The target is a DUF1273 domain-containing protein from Streptomycetaceae.

Target sequence: MTVYAVTGHMDLTDDSVALVRETLRELLTADAGDLVGVSCIAAGSDSVFAEELLAAAGRLIVVLPSQNYRDTKVTPEHAAVFDHLVESATEVIVMPHESANRAAYEAANAELLRRGDRLVAVWDGTPPSGKGGGTADTVGMARAQGLEVEVVWPEGAVRRH

Starting minibinder sequence: MEKKVKIIFFKGDERVELELKYYPEDDKEEIYNYKKEEFSEYVKNGLITEEQIENVLKLFFKV

Computed backbone of the complex, before any changes:
């Protein structure tokens, strides 16, 4: 049994989502064992990963960064996907923070890495912005702990401007 | 089919684990109320807050 944590960009173009989806599908279906994934199921990379994990008959663990996350951080455009993924999860971890601030994201990312055997990072290689709690920060935390990081950035993938 | 979901909350450094079991075909408002009552003991014992329970039950039952 391998537990895959995911981190990655939210702001992918539609064409980039398709490329990332195909790469994640190949990665997850190549694993012959019991498949478990842990995701915060944000729009973009987190949700694409969760969708492909479930399609590969994996079990989904959801981490919610704050108690009010659904009401304050899930857009109308993402709500249907978010709600479906929550309903499909075998485990939901609700971090103690009232609101999704920097500390909440950092704690959620630490929880992802605590549960994961390795990290899948949908990441263009952009260094940390200084805001904390982002993709680059999570990759840094994983590497500092000695966790294996698989960077997924297919040829032609781009972020929205 | 009965759904089973493990719910993890935090009280300080302590992890509080609950199991949410329900039949997805049953009335969602009834499940919400029944489960809120079932978990009320955790609130009474100070392990989690009523708001924590309400927030997570709304995710599944949307009441």
């Amino acid at each position: 049994m391998t537990v895959y944590a995911v981190t990655g960009h939210m702001d992918l173009t539609d064409d980039s989502v398709a490329l990332v989806r195909e790469t994640l599908r190949e990665l997850l279906t190549a694993d012959a064992g019991d498949l478990v994934g842990v995701s915060c199921i944000a729009a973009g990379s987190d949700s694409v990963f969760a969708e492909e994990l479930l399609a590969a008959a994996g079990r989904l663990i959801v981490v919610l960064p704050s108690q009010n996350y659904r009401d304050t951080k899930v857009t109308p455009e993402h709500a249907a996907v978010f709600d479906h993924l929550v309903e499909s999860a075998t485990e939901v971890i609700v971090m103690p923070h009232e609101s999704a601030n920097r500390a909440a994201y950092e704690a959620a990312n630490a929880e992802l890495l605590r549960r994961g055997d390795r990290l899948v990072a949908v990441w263009d290689g952009t260094p940390p912005s200084g805001k904390g709690g982002g993709t680059a920060d999570t990759v840094g935390m994983a590497r500092a702990q000695g966790l294996e990081v698989e960077v997924v950035w297919p040829e032609g993938a781009v972020r929205r401007h | 089919m009965e759904k089973k979901v493990k719910i993890i909350f935090f009280k300080g450094d302590e992890r509080v684990e609950l199991e949410l079991k329900y039949y997805p075909e049953d009335d969602k408002e009834e499940i919400y109320n029944y489960k809120k009552e079932e978990f009320s003991e955790y609130v009474k014992n100070g392990l989690i807050t009523e708001e924590q329970i309400e927030n997570v039950l709304k995710l599944f039952f949307k009441v």

Nothing here is measured experimentally: all structures and binding effects are computational predictions.

Round 1 makes the substitution Y23N in a binder loop, where the tyrosine has no steady contact with the target. No effect on affinity is expected. The asparagine makes no lasting contact either, which probably explains the tolerance. The starting design remains the template, the best design so far and the basis for the next round.

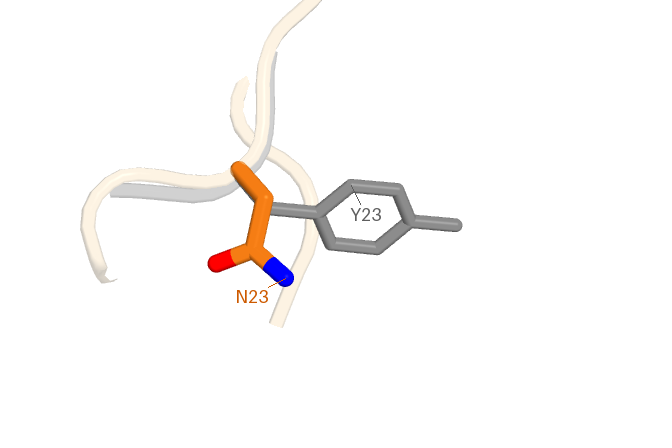
Y23N, with no target residue near enough to draw; close-ups show old side chains in gray, new ones in orange and target residues in blue. Here and below, any dashes link polar atoms that lie close in one sampled model; a bond that most other predictions lack is treated as absent in the text.

Round 2 tests K6E in the binder's first strand. K6 rests against target E91 and forms backbone hydrogen bonds with target T90 and V92. For binding, K6E is predicted to be strongly detrimental. The binder shifts: E6 pairs with target V92 and V94 and forms a salt bridge with target R115. Repulsion from target E91 plausibly helps push the strand out of register.

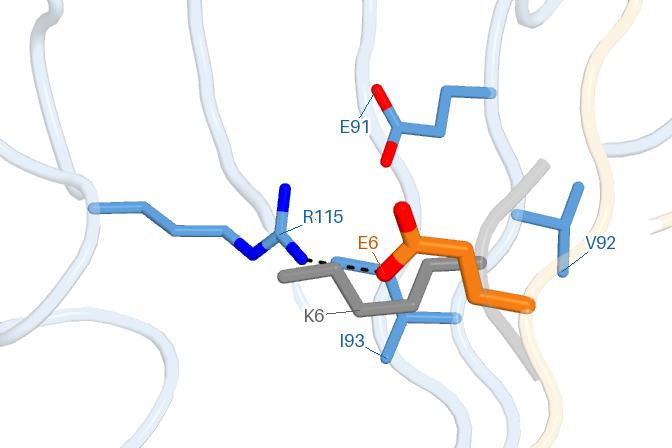
K6E beside target E91, V92, I93 and R115, with the old binder overlaid on the new pose.

Round 3 applies K3G to a first-strand lysine that hydrogen-bonds to the backbone of target E87. The K3G form is predicted to grip the target less tightly. Glycine loses that contact, and its flexibility may also loosen the strand.

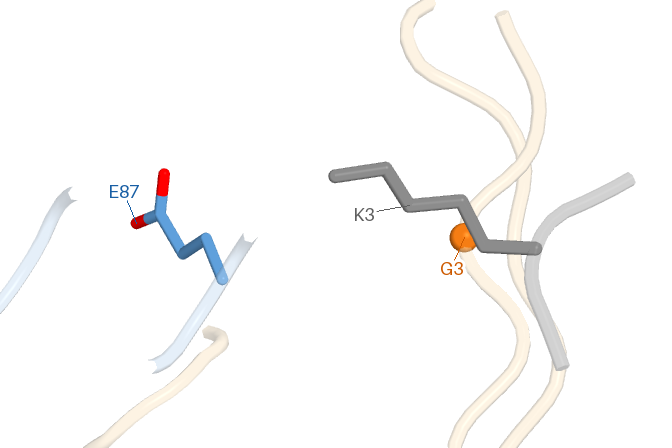
K3G beside target E87.

Round 4 introduces F9V, replacing a first-strand ring that lies against target V94. Modelling suggests roughly unchanged binding. Valine only grazes V94, so the ring's packing appears dispensable. The template keeps F9.

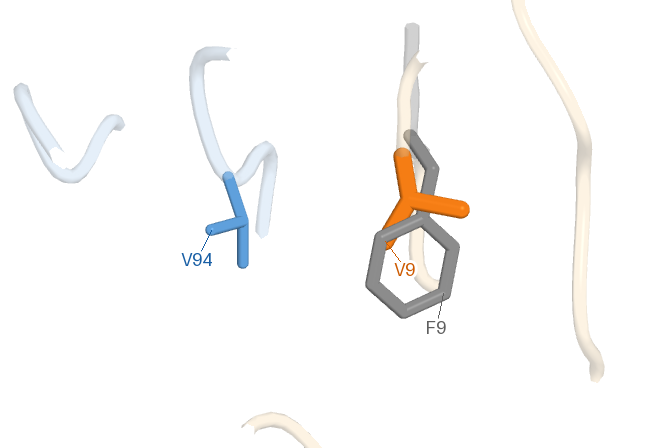
F9V beside target V94.

Round 5 makes Q52E in the binder's second helix, where the glutamine leans on target Q67. The change is predicted to hurt binding. E52 keeps that contact and adds a hydrogen bond, while binder R15 loses its salt bridge to target E111. The local contacts do not explain the decline, though added negative charge may be unwelcome on this acidic surface.

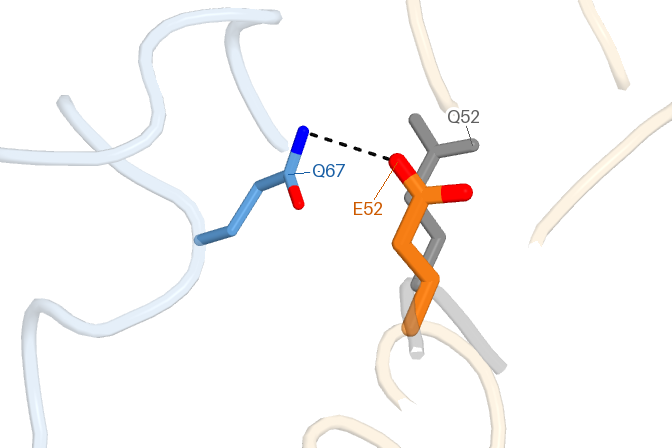
Q52E beside target Q67.

Round 6 combines K4Q+F10D+K62A. In the binder's first strand, K4 brushes target T90 and F10 covers target I93, M95 and P96; binder loop residue K62 forms a salt bridge with target D83. The predicted effect on affinity is severely detrimental. D10 scarcely reaches P96, A62 loses contact, and the strand slides so that Q4 pairs with target T90 and V92. Losing both hydrophobic cover and a charge pair is the likely cause, though their shares cannot be separated.

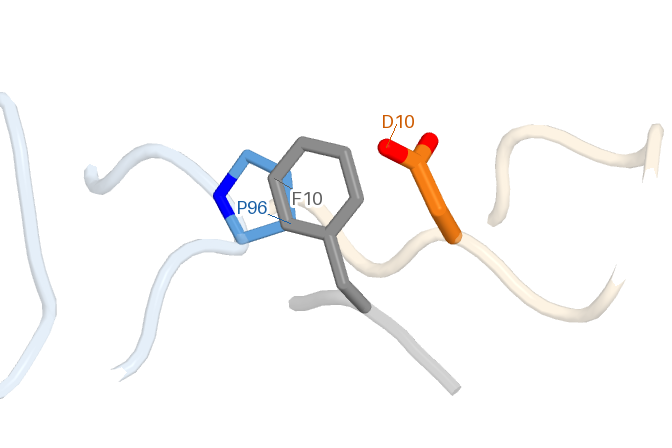
F10D beside target P96, with the old binder overlaid on the new pose.

Round 7 places K3R+V5H+I8T along the first strand. Binder K3 bonds to the backbone of target E87, V5 touches target E91, and I8 contacts target E91 and I93. For binding, the combination is computed to be beneficial, and it becomes the template. R3 forms a salt bridge with E87, while H5 rests on E87 and hydrogen-bonds to the backbone of target A89. T8 retains the backbone pairing with target V92 and V94 and adds a hydrogen bond to E91. Polar partners probably suit these glutamates better than hydrocarbon does, but no single substitution can take the credit.

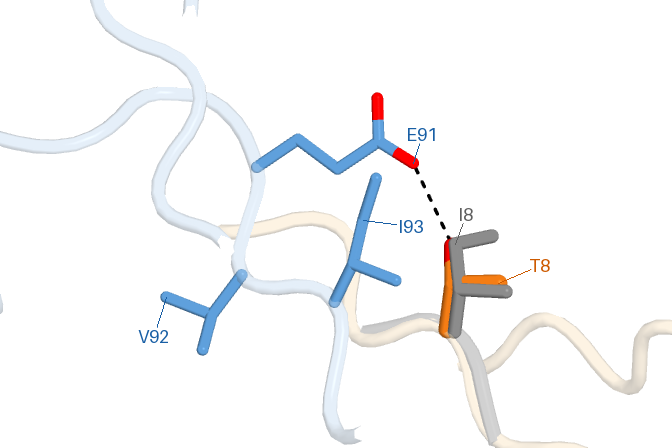
I8T beside target E91, V92 and I93.

Round 8 tests V56A at a second-helix position with no lasting target contact. This form is expected to hold the target less tightly. Alanine makes no contact either, but binder L59 loses its packing against target F82 and V86. The valine may therefore support the helix in its binding position.

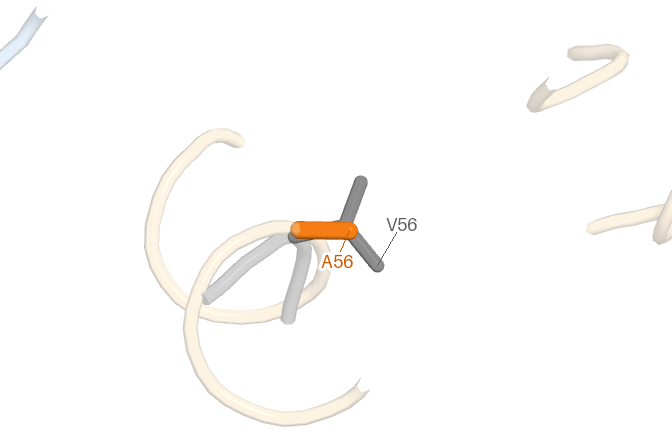
V56A, with no target residue near enough to draw.

Round 9 introduces R3A+H5V+F9Y. Binder R3 and H5 engage target E87, H5 also bonds to target A89, and F9 now just skims target V94. The calculation suggests poorer binding. A3 loses contact, V5 settles against target T90 and E91, and Y9 lies on V94. The added packing apparently cannot repay the lost polar interactions.

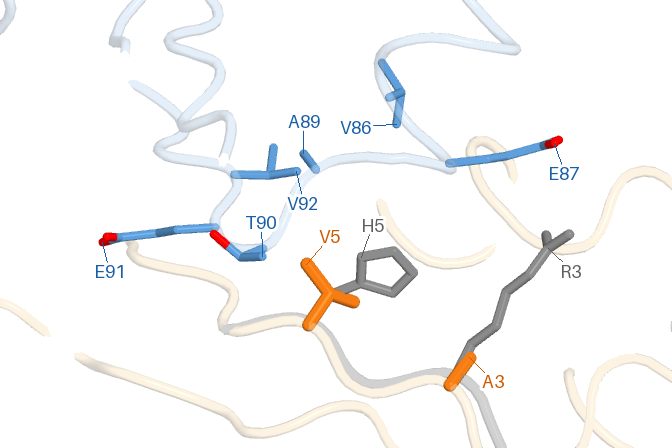
R3A+H5V beside target V86, E87, A89, T90, E91 and V92.

Round 10 repeats Y23N on the current template, where the loop tyrosine still lacks a target partner. The change is predicted to be neutral for binding. N23 also stays clear of the target, consistent with a position outside the interface, and it is not carried forward.

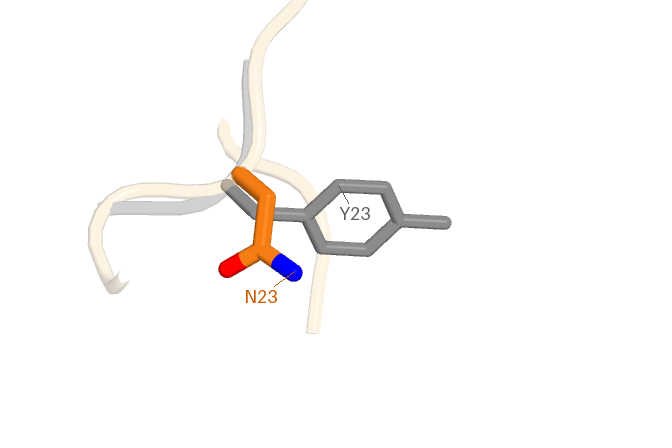
Y23N, again with no target residue within drawing range.

Round 11 combines T8F+F10W+F60I. Binder T8 hydrogen-bonds to target E91, F10 covers target I93, M95 and P96, and second-helix F60 touches target V86. The expected effect on affinity is strongly detrimental. The binder shifts, with F8 moving onto I93 and P96, W10 retaining only P96, and I60 losing contact. Binder R3 and H5 also give up their hold on target E87. Bulkier strand residues and a smaller helix residue may together spoil the fit.

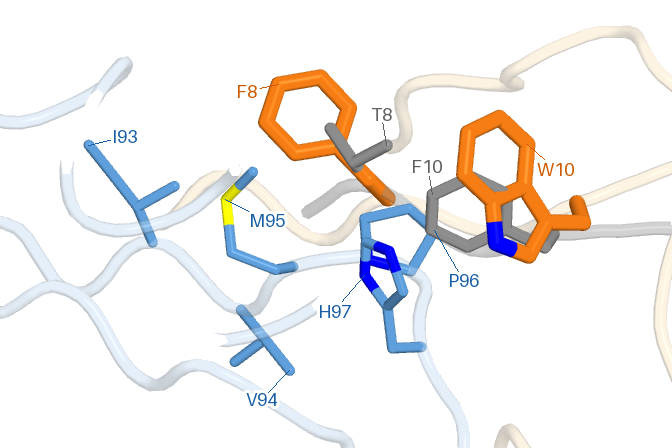
T8F+F10W beside target I93, V94, M95, P96 and H97, with the old binder overlaid on the new pose.

Round 12 makes I53L in the second helix, where isoleucine has no steady target contact. For binding, I53L is predicted to be beneficial, and it joins the template. Leucine does not engage the target either, so contacts leave the gain unexplained. Better packing within the binder, or leucine's greater preference for helices, might contribute.

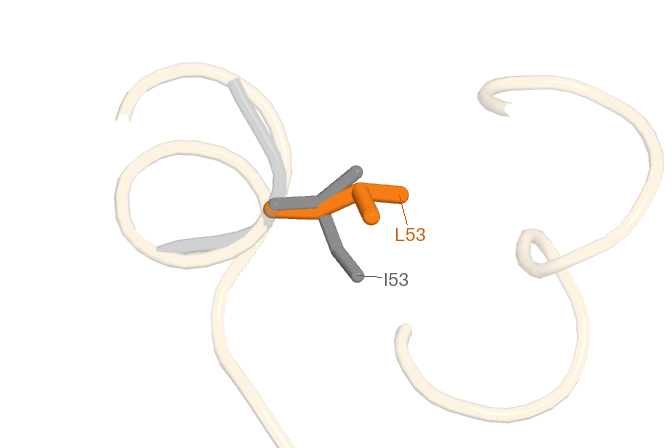
I53L, with no target residue near enough to draw.

Round 13 alters the second helix with E51Q+Q52N+F60V. Binder E51 sits near the like-charged target E98, Q52 grazes target Q67, and F60 lies across target V86 and V92. This form is modelled to grip the target far less tightly. Q51 removes the charge conflict and N52 hydrogen-bonds to Q67, but V60 loses contact. Binder N55 also loses its bond to Q67, and binder K62 its salt bridge to target D83. Removal of the ring is a plausible cause, as in round 11, although neither round isolates it.

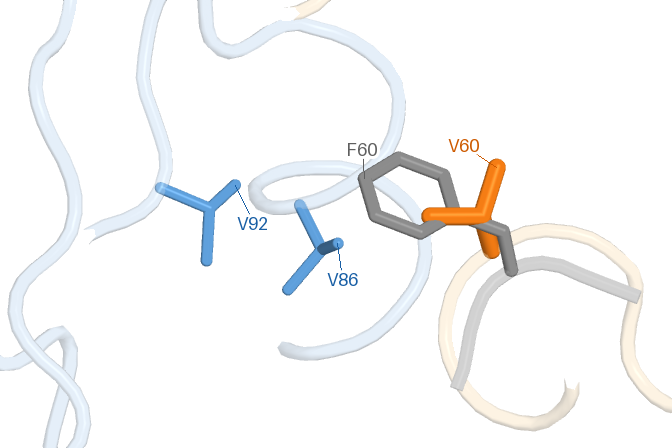
F60V beside target V86 and V92.

Round 14 tests Q52F, replacing the binder glutamine that lightly touches target Q67. Modelling points to poorer binding. F52 packs against target Q67 and V94, but binder N55 loses its hydrogen bond to Q67 and binder F60 leaves target V92. The new ring may gain its contacts at its neighbours' expense.

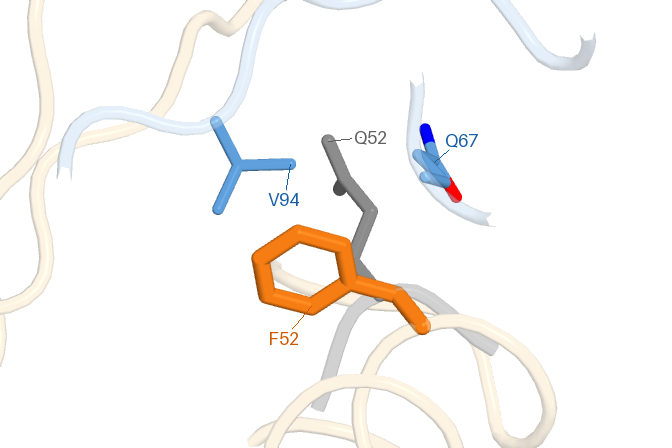
Q52F beside target Q67 and V94.

Round 15 introduces I7V+R15E+E19P. Binder I7 rests on target V92. In the binder's second strand, R15 forms a salt bridge with target E111 and lies against the like-charged target R114, while E19 has no target partner. The change is computed to be roughly neutral, so the template stands. V7 makes only light contact, P19 makes none, and E15 pairs with target R114 and R115 while sitting close to E111. This mixed patch seems to offer either charge both attraction and repulsion.

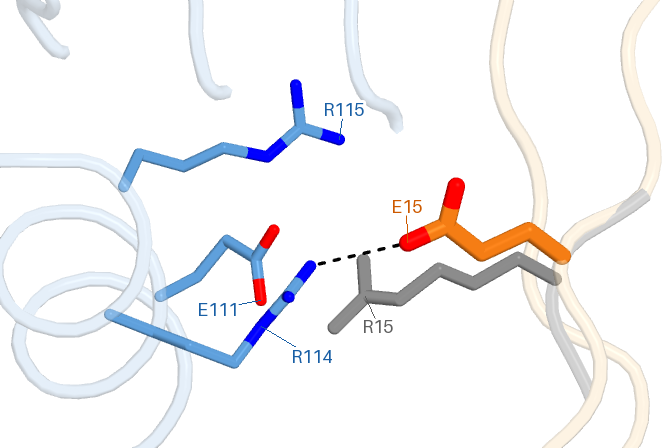
R15E beside target E111, R114 and R115.

Round 16 applies R3K+K6Q+R15M to binder residues that form salt bridges with target E87, E91 and E111, respectively. Little effect on affinity is expected, and the template is retained. K3 bonds to the backbone of E87, Q6 preserves the strand pairing and hydrogen-bonds to E91, and M15 brushes target R114 and R115. Hydrogen bonds may stand in for the lost charge pairs, although opposing effects could also cancel.

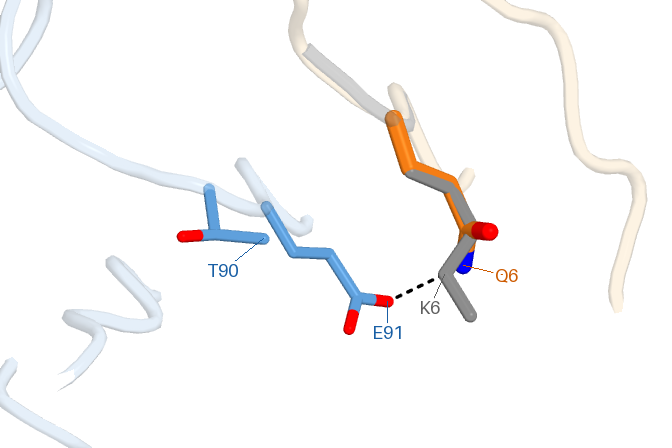
K6Q beside target T90 and E91.

The best design overall carries K3R+V5H+I8T+I53L. It is predicted to bind better than the start, and its interface is modelled with confidence.

Final sequence: MERKHKITFFKGDERVELELKYYPEDDKEEIYNYKKEEFSEYVKNGLITEEQLENVLKLFFKV

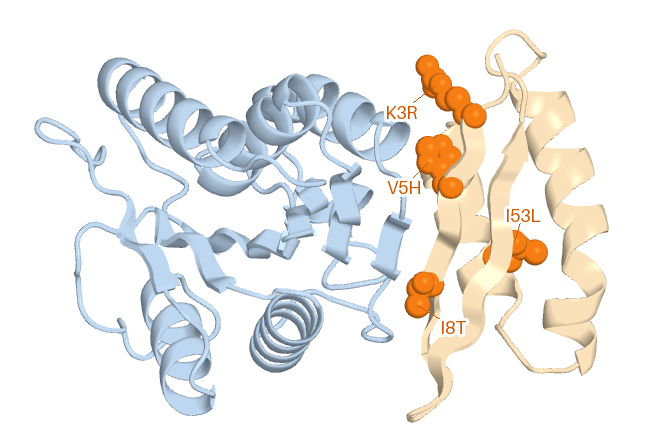
The final complex, with the target pale blue, the binder pale orange and side chains that differ from the start as orange spheres.

The predictions favor a binder whose first strand pairs, through the backbone at positions 6 and 8, with target T90, V92 and V94. Its side chains should complement target E87 and E91: arginine or lysine at 3, histidine at 5, lysine or perhaps glutamine at 6, and threonine at 8. Phenylalanines at binder positions 10 and 60 cover the hydrophobic patches around target I93 and V86, while binder N55 and K62 supply polar partners for target Q67 and D83. Much of this evidence comes from combined substitutions. In the binder's second helix, the predictions prefer Q52, L53 and V56, despite little or no direct contact, whereas binder positions 9, 15 and 23 appear tolerant. They disfavor an acidic residue at 6 or 52, a bulky ring at 52, a very small residue at 3, and combinations that crowd the paired strand or replace the phenylalanine at 10 or 60.